A binder for this site has to cover oily and aromatic side chains while accommodating the acidic and basic groups scattered among them. The target is an HPt domain-containing protein from Reichenbachiella, possibly a single domain of it, and the site is mostly helical. All structures and binding effects here are computational predictions, not experimental measurements.

Target sequence: MINFNYLNEVFSGDAQLIDDVLDIYISEYPEFEARFANCMARREMEEISKMAHKWQFTAKVLGLVELKNDLIQLQDYANLTFHETDQLTTKVLGQVKEAFGQLLTHRTAS

Starting minibinder, 65 residues: MSKEEIEKEQRRPGFLFIIRVLLSSDGYDDDFDEDSILKIVKEYMSQNPELKDATIEAYKKVLGV

Modelled complex:
């Protein structure tokens, strides 16, 4: 769940700045989702780890603590079983899809 | 322009720059980390000294330091 109270704290209540930041994320999410799903299907775990490393900062900025922690854990996939890795990548993709839906809903309500 | 409007305009470039740095998949090699981010931010502040204080504030808020 995107934390809009946290966004106001980070960006000092500057509504236009927050909108500009969210527009950047909205433009990036479709490509991320497609790349992540494609890498899952191909089992390209090193590429998934690189994506997780970069996206943890996006999750941090949006106040998505659970997603951030899961992305950090996914970067350590070598210490996860195959089943744990599969469960975690599926969970992460679901959280990304949920966050994108929230961004779109917030933008249409603005 | 009021003082408050001037301060908002000074904050925006730093925040947007840092957000774009964090989102760039093409702008970094495999060692994307906090030290690399800080080096990039320091170069930005060197090139934009009038925004230095605002950029430091943005860096601290976005990265949680």
């Amino acid at each position: 769940m995107i934390n809009f109270n946290y966004l106001n704290e980070v960006f000092s209540g500057d509504a236009q700045l927050i909108d500009d930041v969210l527009d950047i994320y909205i433009s990036e999410y479709p490509e991320f989702e497609a790349r992540f799903a494609n890498c899952m299907a191909r089992r390209e775990m090193e590429e998934i780890s690189k994506m997780a490393h970069k996206w943890q900062f996006t999750a941090k900025v949006l106040g998505l603590v659970e997603l951030k922690n899961d992305l950090i854990q996914l970067q350590d996939y070598a210490n996860l079983t195959f089943h744990e890795t599969d469960q975690l990548t599926t969970k992460v993709l679901g959280q990304v899809k949920e966050a994108f839906g929230q961004l779109l809903t917030h933008r249409t309500a603005s | 322009m009021s003082k408050e409007e001037i301060e908002k305009e000074q904050r925006r470039p730093g925040f947007l720059f840092i957000i774009r740095v964090l989102l760039s998949s093409d702008g970094y090699d495999d060692d994307f980390d906090e030290d690399s981010i800080l080096k990039i931010v320091k170069e930005y502040m060197s090139q934009n000294p009038e925004l230095k204080d605002a950029t430091i504030e943005a860096y601290k808020k976005v990265l949680g330091v």

Each round changes the reference, meaning the best design so far, and is judged against it.

## Round 1

Does R12A + F15H + L23G make this a better or a worse binder?

Prediction: A worse binder. In the binder's first helix, Arg12 forms salt bridges with target Asp14 and Asp20, Phe15 rests against target Val10, Phe11 and Leu17, and Leu23 meets target Ile24 and Tyr25. The variant has no reliable bound structure. It gives up a charge and nonpolar surface together, so no single change can be blamed.

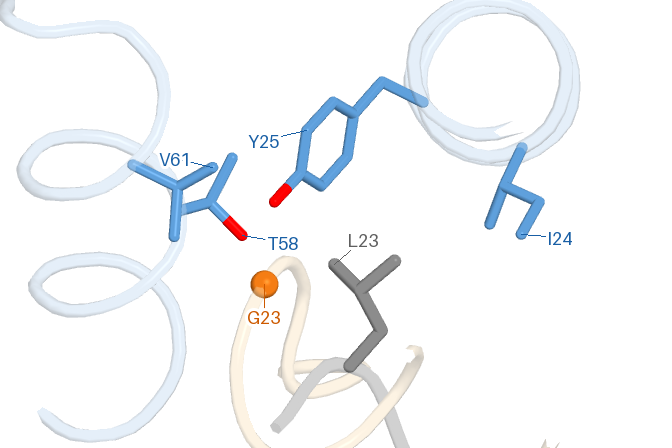
L23G near target Ile24 and Tyr25, with the variant laid onto the earlier pose, the old side chain gray, the new one orange and target residues blue. Dashes in these pictures mark polar contacts in a single prediction; some don't hold up in repeat predictions, and the text doesn't count them.

## Round 2

After F15M, does the binder hold the target more or less avidly?

Prediction: Less avidly, it seems. Binder Phe15 covers target Val10, Phe11 and Leu17, and with methionine the binder cannot be placed with confidence. Both side chains are nonpolar, which suggests that this patch prefers a flat, rigid ring to a flexible chain.

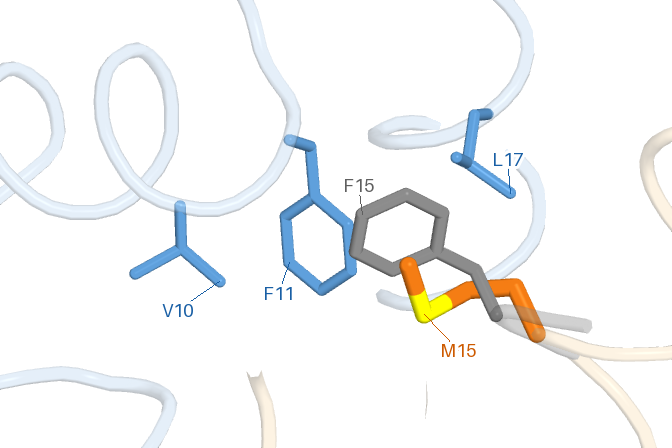
F15M beside target Val10, Phe11 and Leu17.

## Round 3

Is binding worse or better with R12F + S24V + F32I?

Prediction: Worse. Binder Arg12 gives up the charge that pairs with target Asp14 and Asp20. In the binder's loop, Ser24 only grazes target Lys54, while Phe32 lies against target His53, Lys54 and Phe57 and hydrogen-bonds to His53 through its backbone. The variant's placement is uncertain, and the three effects cannot be separated.

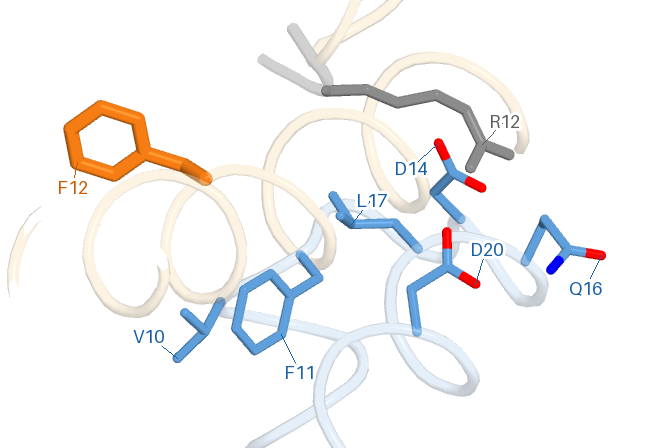
R12F near target Asp14, Leu17 and Asp20, with the variant laid onto the earlier pose.

## Round 4

Where does L23Q + S24M + D30E belong: stronger binder, weaker binder or no change?

Prediction: Weaker binder. No dependable complex emerges. Binder Gln23 brings a polar amide to where leucine meets target Ile24 and Tyr25, Met24 adds bulk near target Lys54, and Glu30 lengthens the loop side chain that pairs with target Lys50. Any of these could contribute.

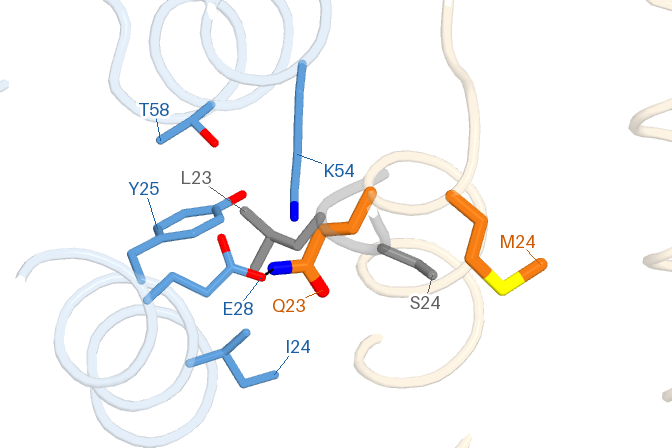
L23Q + S24M near target Ile24, Tyr25 and Lys54.

## Round 5

Could L23A + D29N + E34D weaken the interaction?

Prediction: Unlikely; it should strengthen it greatly. Binder Ala23 keeps leucine's contact with target Tyr25 but no longer reaches Ile24. Loop position 29 has no lasting target contact before or after, while Asp34, in the binder's second helix, brushes target His53 and Phe57 where glutamate made no steady contact.

A smaller side chain at 23 may let the helix settle better, but the credit belongs to the set. All three changes enter the reference.

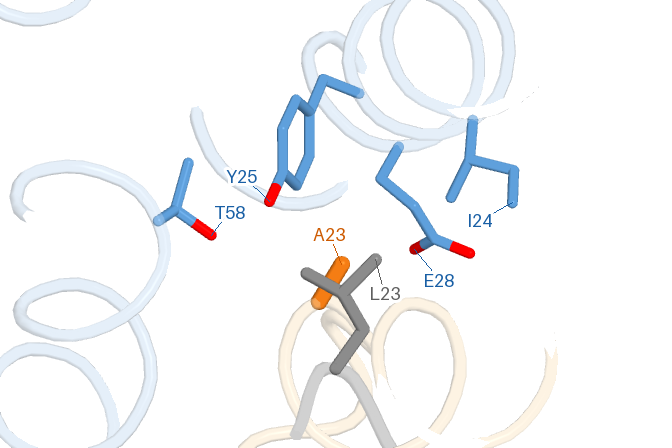
L23A beside target Ile24 and Tyr25.

## Round 6

Would D33E hurt how the binder sticks to the target?

Prediction: No, likely no real effect. Asp33, in the binder's loop, skims target His53, and glutamate loses that slight contact. The hydrogen bond to His53 now comes from binder Asp34 instead of the backbone of binder Phe32, and binder Asp30 sits near the like charge of target Glu47. These shifts may roughly cancel. The reference keeps Asp33.

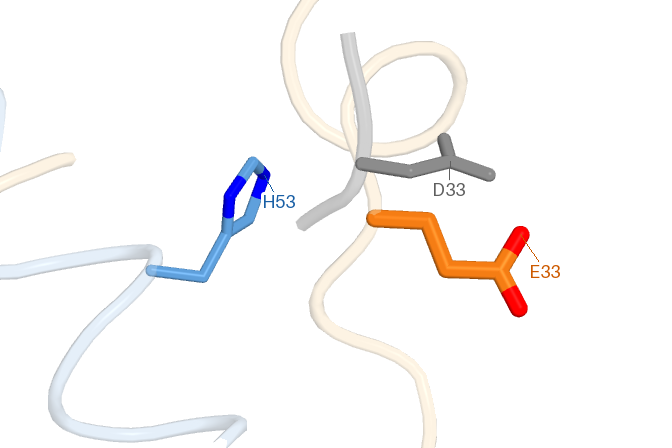
D33E near target His53.

## Round 7

Does F15L turn this into a better or a worse binder?

Prediction: A far worse binder. In the reference, binder Phe15 nestles against target Phe11 and Leu17; with leucine, no trustworthy binding arrangement is found. As with methionine, being oily appears insufficient, and the ring's breadth probably matters.

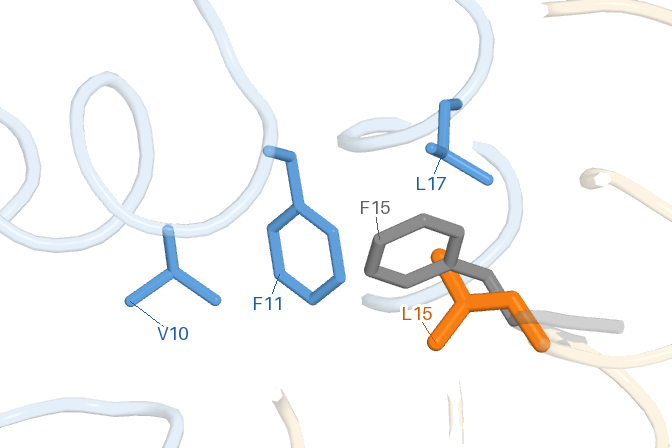
F15L beside target Val10, Phe11 and Leu17.

## Round 8

With G14A, is the target bound more or less avidly?

Prediction: Much more avidly, it seems. Position 14, in the binder's first helix, has no steady target contact as either residue. Elsewhere, binder Tyr28 gains contact with target Met51 and Lys54, binder Asp34 hydrogen-bonds to target His53, and binder Arg12 leaves target Gln16.

Alanine favors a helix much more than glycine does, so it plausibly steadies the segment carrying binder Arg12, Phe15 and Leu16. G14A joins the reference.

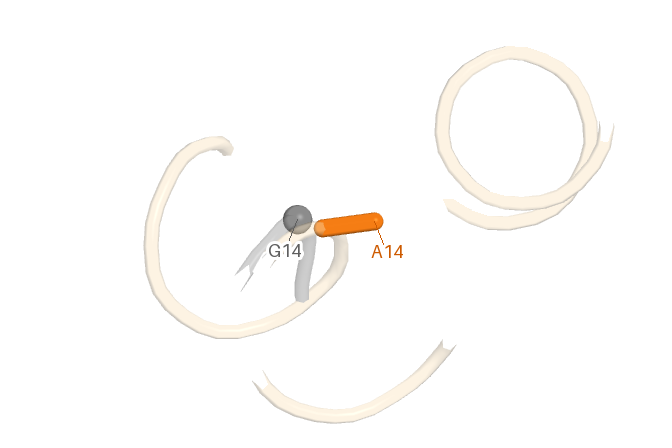
G14A, with no target residue close enough to be drawn.

## Round 9

Is binding worse or better with V65S?

Prediction: Neither; about unchanged. The binder's last residue has no lasting target contact as valine and just reaches target Lys60 as serine. The backbone of binder Gly64 also gains a hydrogen bond to Lys60, but bonds at a chain end may be worth little. Val65 stays.

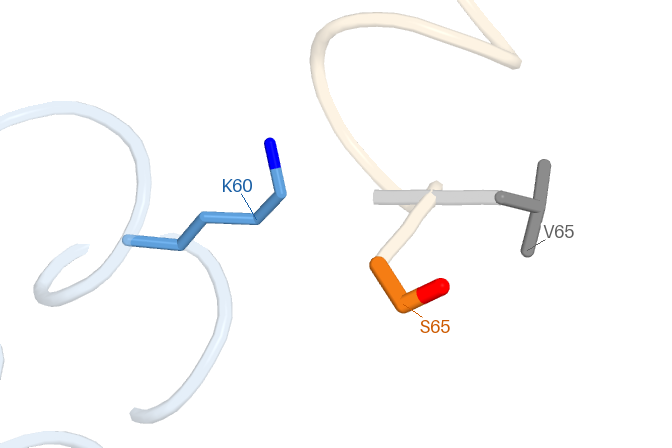
V65S near target Lys60, with the old binder laid onto the new pose.

## Round 10

Which bin fits L63V: stronger binder, weaker binder or no change?

Prediction: No real change. Leu63, in the binder's third helix, leans on target Phe57, and the shorter valine does too. Either branched nonpolar side chain seems adequate against this ring. The reference retains leucine.

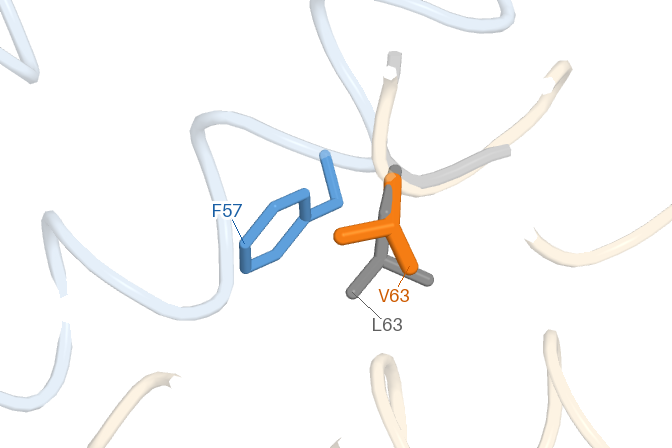
L63V beside target Phe57.

## Round 11

Could S24V + D26E + V62L weaken the interaction?

Prediction: Yes, it likely weakens it greatly. In the reference, the backbone of binder Ser24 hydrogen-bonds to target Lys54, binder Asp26 has no steady target partner, and binder Val62, in the third helix, touches target Val61. The variant cannot be positioned reliably. Branching at 24 might distort the loop, or leucine at 62 might crowd the interface, but neither is tested alone.

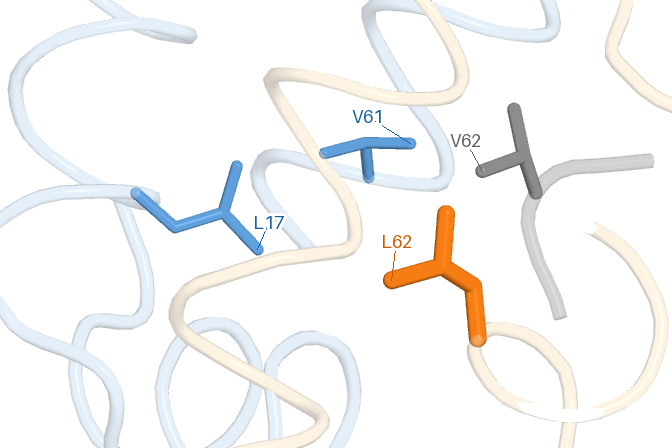
V62L near target Leu17 and Val61, with the variant laid onto the earlier pose.

## Round 12

Would K8L hurt the binder's grip?

Prediction: Yes, it should hurt. Lys8, in the binder's first helix, makes only glancing contact with target Asp14, as does leucine, so the contacts do not explain the loss. A positive charge near that acid may help even without a salt bridge.

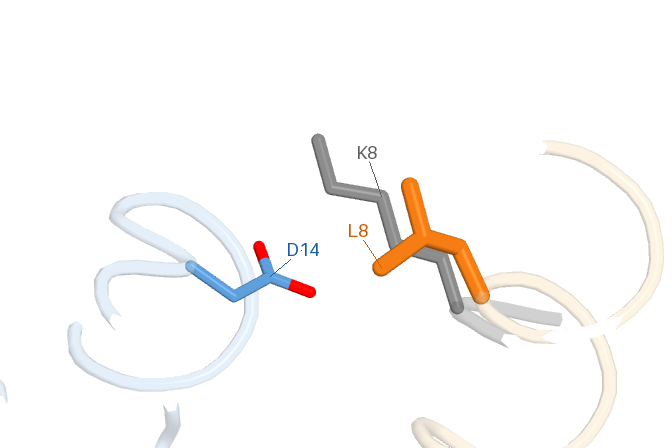
K8L near target Asp14.

## Round 13

Is the binder better or worse for R11G?

Prediction: Far worse. Binder Arg11 has just a faint contact with target Ser12, yet with glycine the bound structure becomes uncertain. So slight a contact hardly accounts for this. Glycine may loosen the first helix, the converse of G14A, though the lost positive charge could also matter.

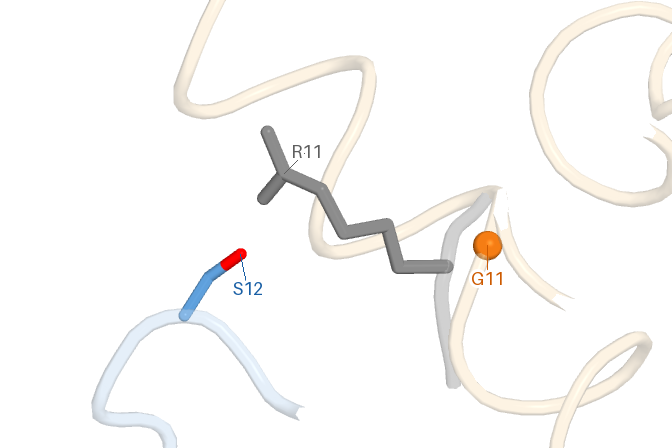
R11G near target Ser12, with the variant laid onto the earlier pose.

## Round 14

After Y28W, does the binder bind more or less avidly?

Prediction: Apparently neither. Tyr28, in the binder's loop, lies against target Arg35, Met51 and Lys54, whereas tryptophan retains only Lys54. An aromatic face against that lysine may be enough. Tyr28 remains in the reference.

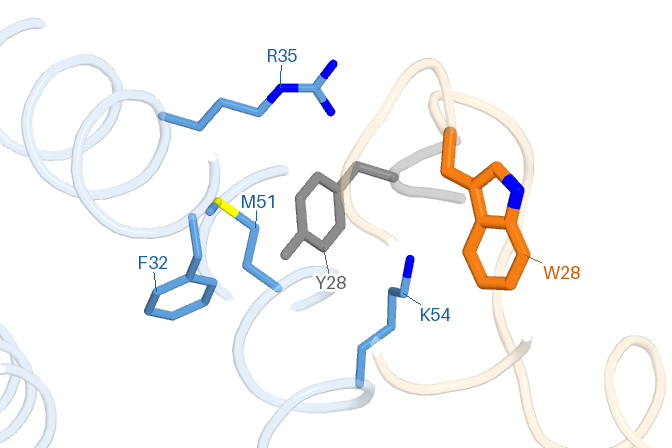
Y28W near target Arg35, Met51 and Lys54.

## Round 15

Does S24L make binding worse or better?

Prediction: Worse. Binder Leu24 reaches target Phe32, Lys54 and Trp55 but lacks the backbone hydrogen bond that Ser24 makes to Lys54. Further away, binder Arg12 switches from target Asp14 to Asp20 and leaves Leu17, while binder Leu16 loses target Asp20.

The added bulk seems to shift the first helix, costing more than the new nonpolar contacts return. That would also fit the earlier combinations containing valine or methionine here.

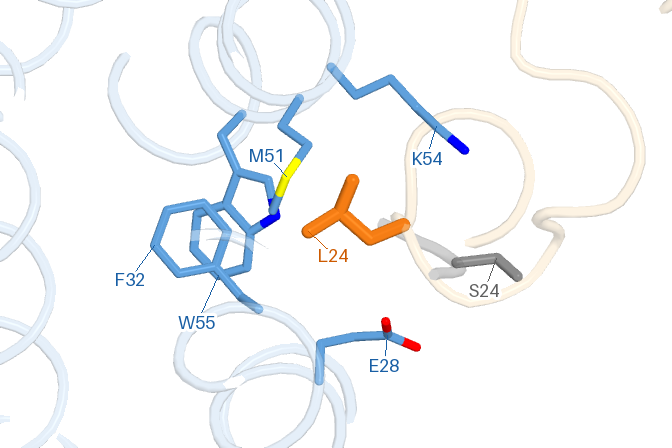
S24L among target Phe32, Lys54 and Trp55.

## Round 16

How does K61F sort: stronger binder, weaker binder or no change?

Prediction: Weaker binder. Lys61, in the binder's third helix, touches target Val10 and forms a backbone hydrogen bond with target Lys60. Phenylalanine keeps both and adds nonpolar contact with target Lys60 and Val61, while binder Leu16 gains target Val21. The contacts leave the decline unexplained; perhaps a flexible, charged side chain suits this spot better than a ring.

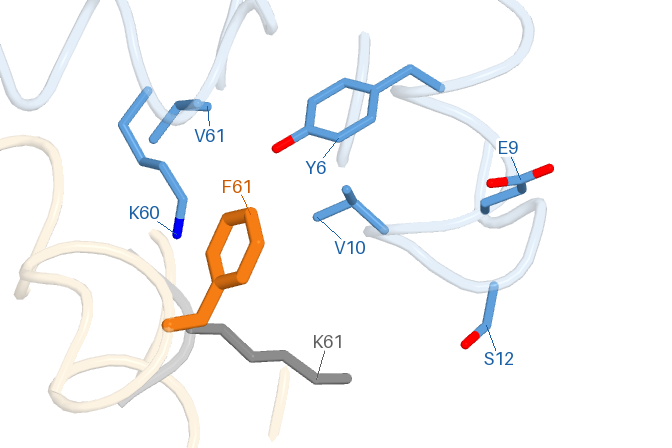
K61F near target Val10, Lys60 and Val61.

## Round 17

Could R20E weaken the interaction?

Prediction: Yes, it likely does. Arg20, in the binder's first helix, rests against target Ile24. Glutamate preserves that contact but puts a negative charge close to target Glu28, and repulsion is a likely cause. Binder Arg12 again trades target Asp14 for Asp20 and loses Leu17.

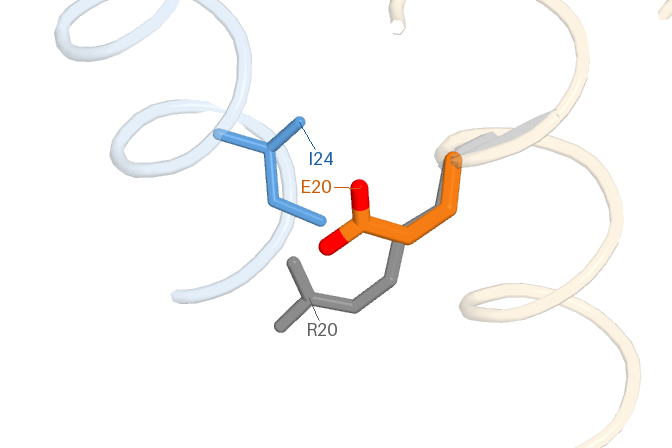
R20E beside target Ile24.

## Round 18

Would F15M hurt how the present reference sticks?

Prediction: Yes, it should hurt. Unlike in round 2, binder Met15 has a defined placement, touching target Phe11 and Leu17 just as phenylalanine does. With the same partners, the difference presumably lies in how well a ring fits them. Phe15 stays.

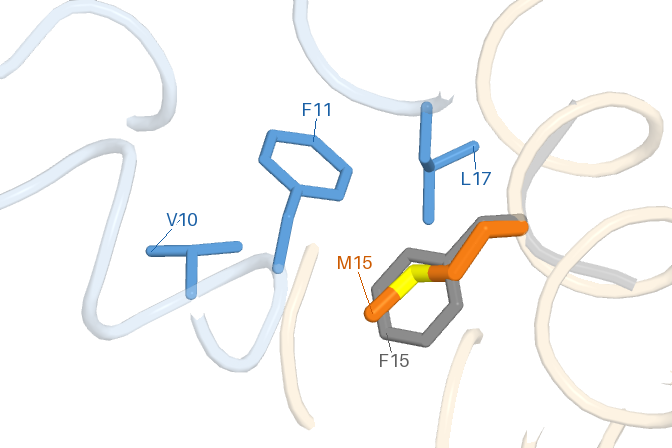
F15M beside target Val10, Phe11 and Leu17.

## The best design and what the target wants

The best design carries G14A + L23A + D29N + E34D. It is predicted to bind far better than the start, with a confidently modelled interface.

Final sequence: MSKEEIEKEQRRPAFLFIIRVLASSDGYNDDFDDDSILKIVKEYMSQNPELKDATIEAYKKVLGV

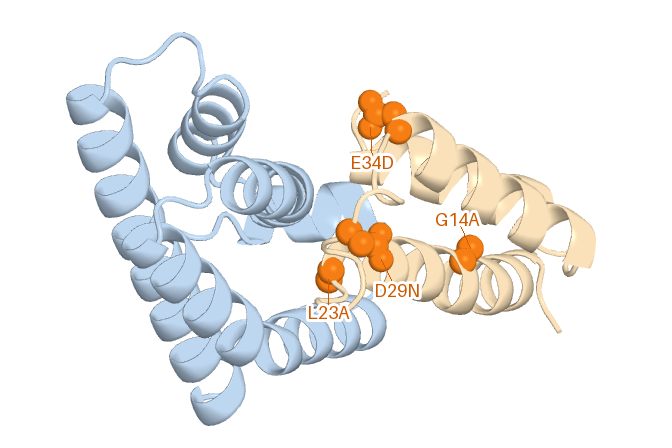
The final complex, with the target pale blue, the binder pale orange and side chains that differ from the start as orange spheres.

The predictions favor a steady first helix laid across the target's nonpolar patch. Binder Phe15 meets target Phe11 and Leu17, and neither methionine nor leucine matches it. Binder Leu16, Ile19 and Leu22, never varied, extend the cover over target Leu17, Val21, Ile24, Tyr25 and Phe57. Alanine is favored at binder position 14, and at 23 as part of a combined change. Positive side chains at binder positions 8, 11, 12 and 20 appear to suit the acidic surroundings, although Arg12, which pairs with target Asp14, is never changed alone.

In and just after the binder's loop, the predictions favor small Ser24 and an aromatic residue at 28 against target Lys54, with Phe32 and Asp34 engaging target His53. Binder Ser25 adds hydrogen bonds to target Glu28 and Arg35. In the third helix, lysine is preferred to phenylalanine at 61, and either leucine or valine serves at 63.

The predictions argue against glycine in the first helix, bulk at binder position 24, an acid near target Glu28, and trading the binder's lysines at 8 and 61 for oily side chains.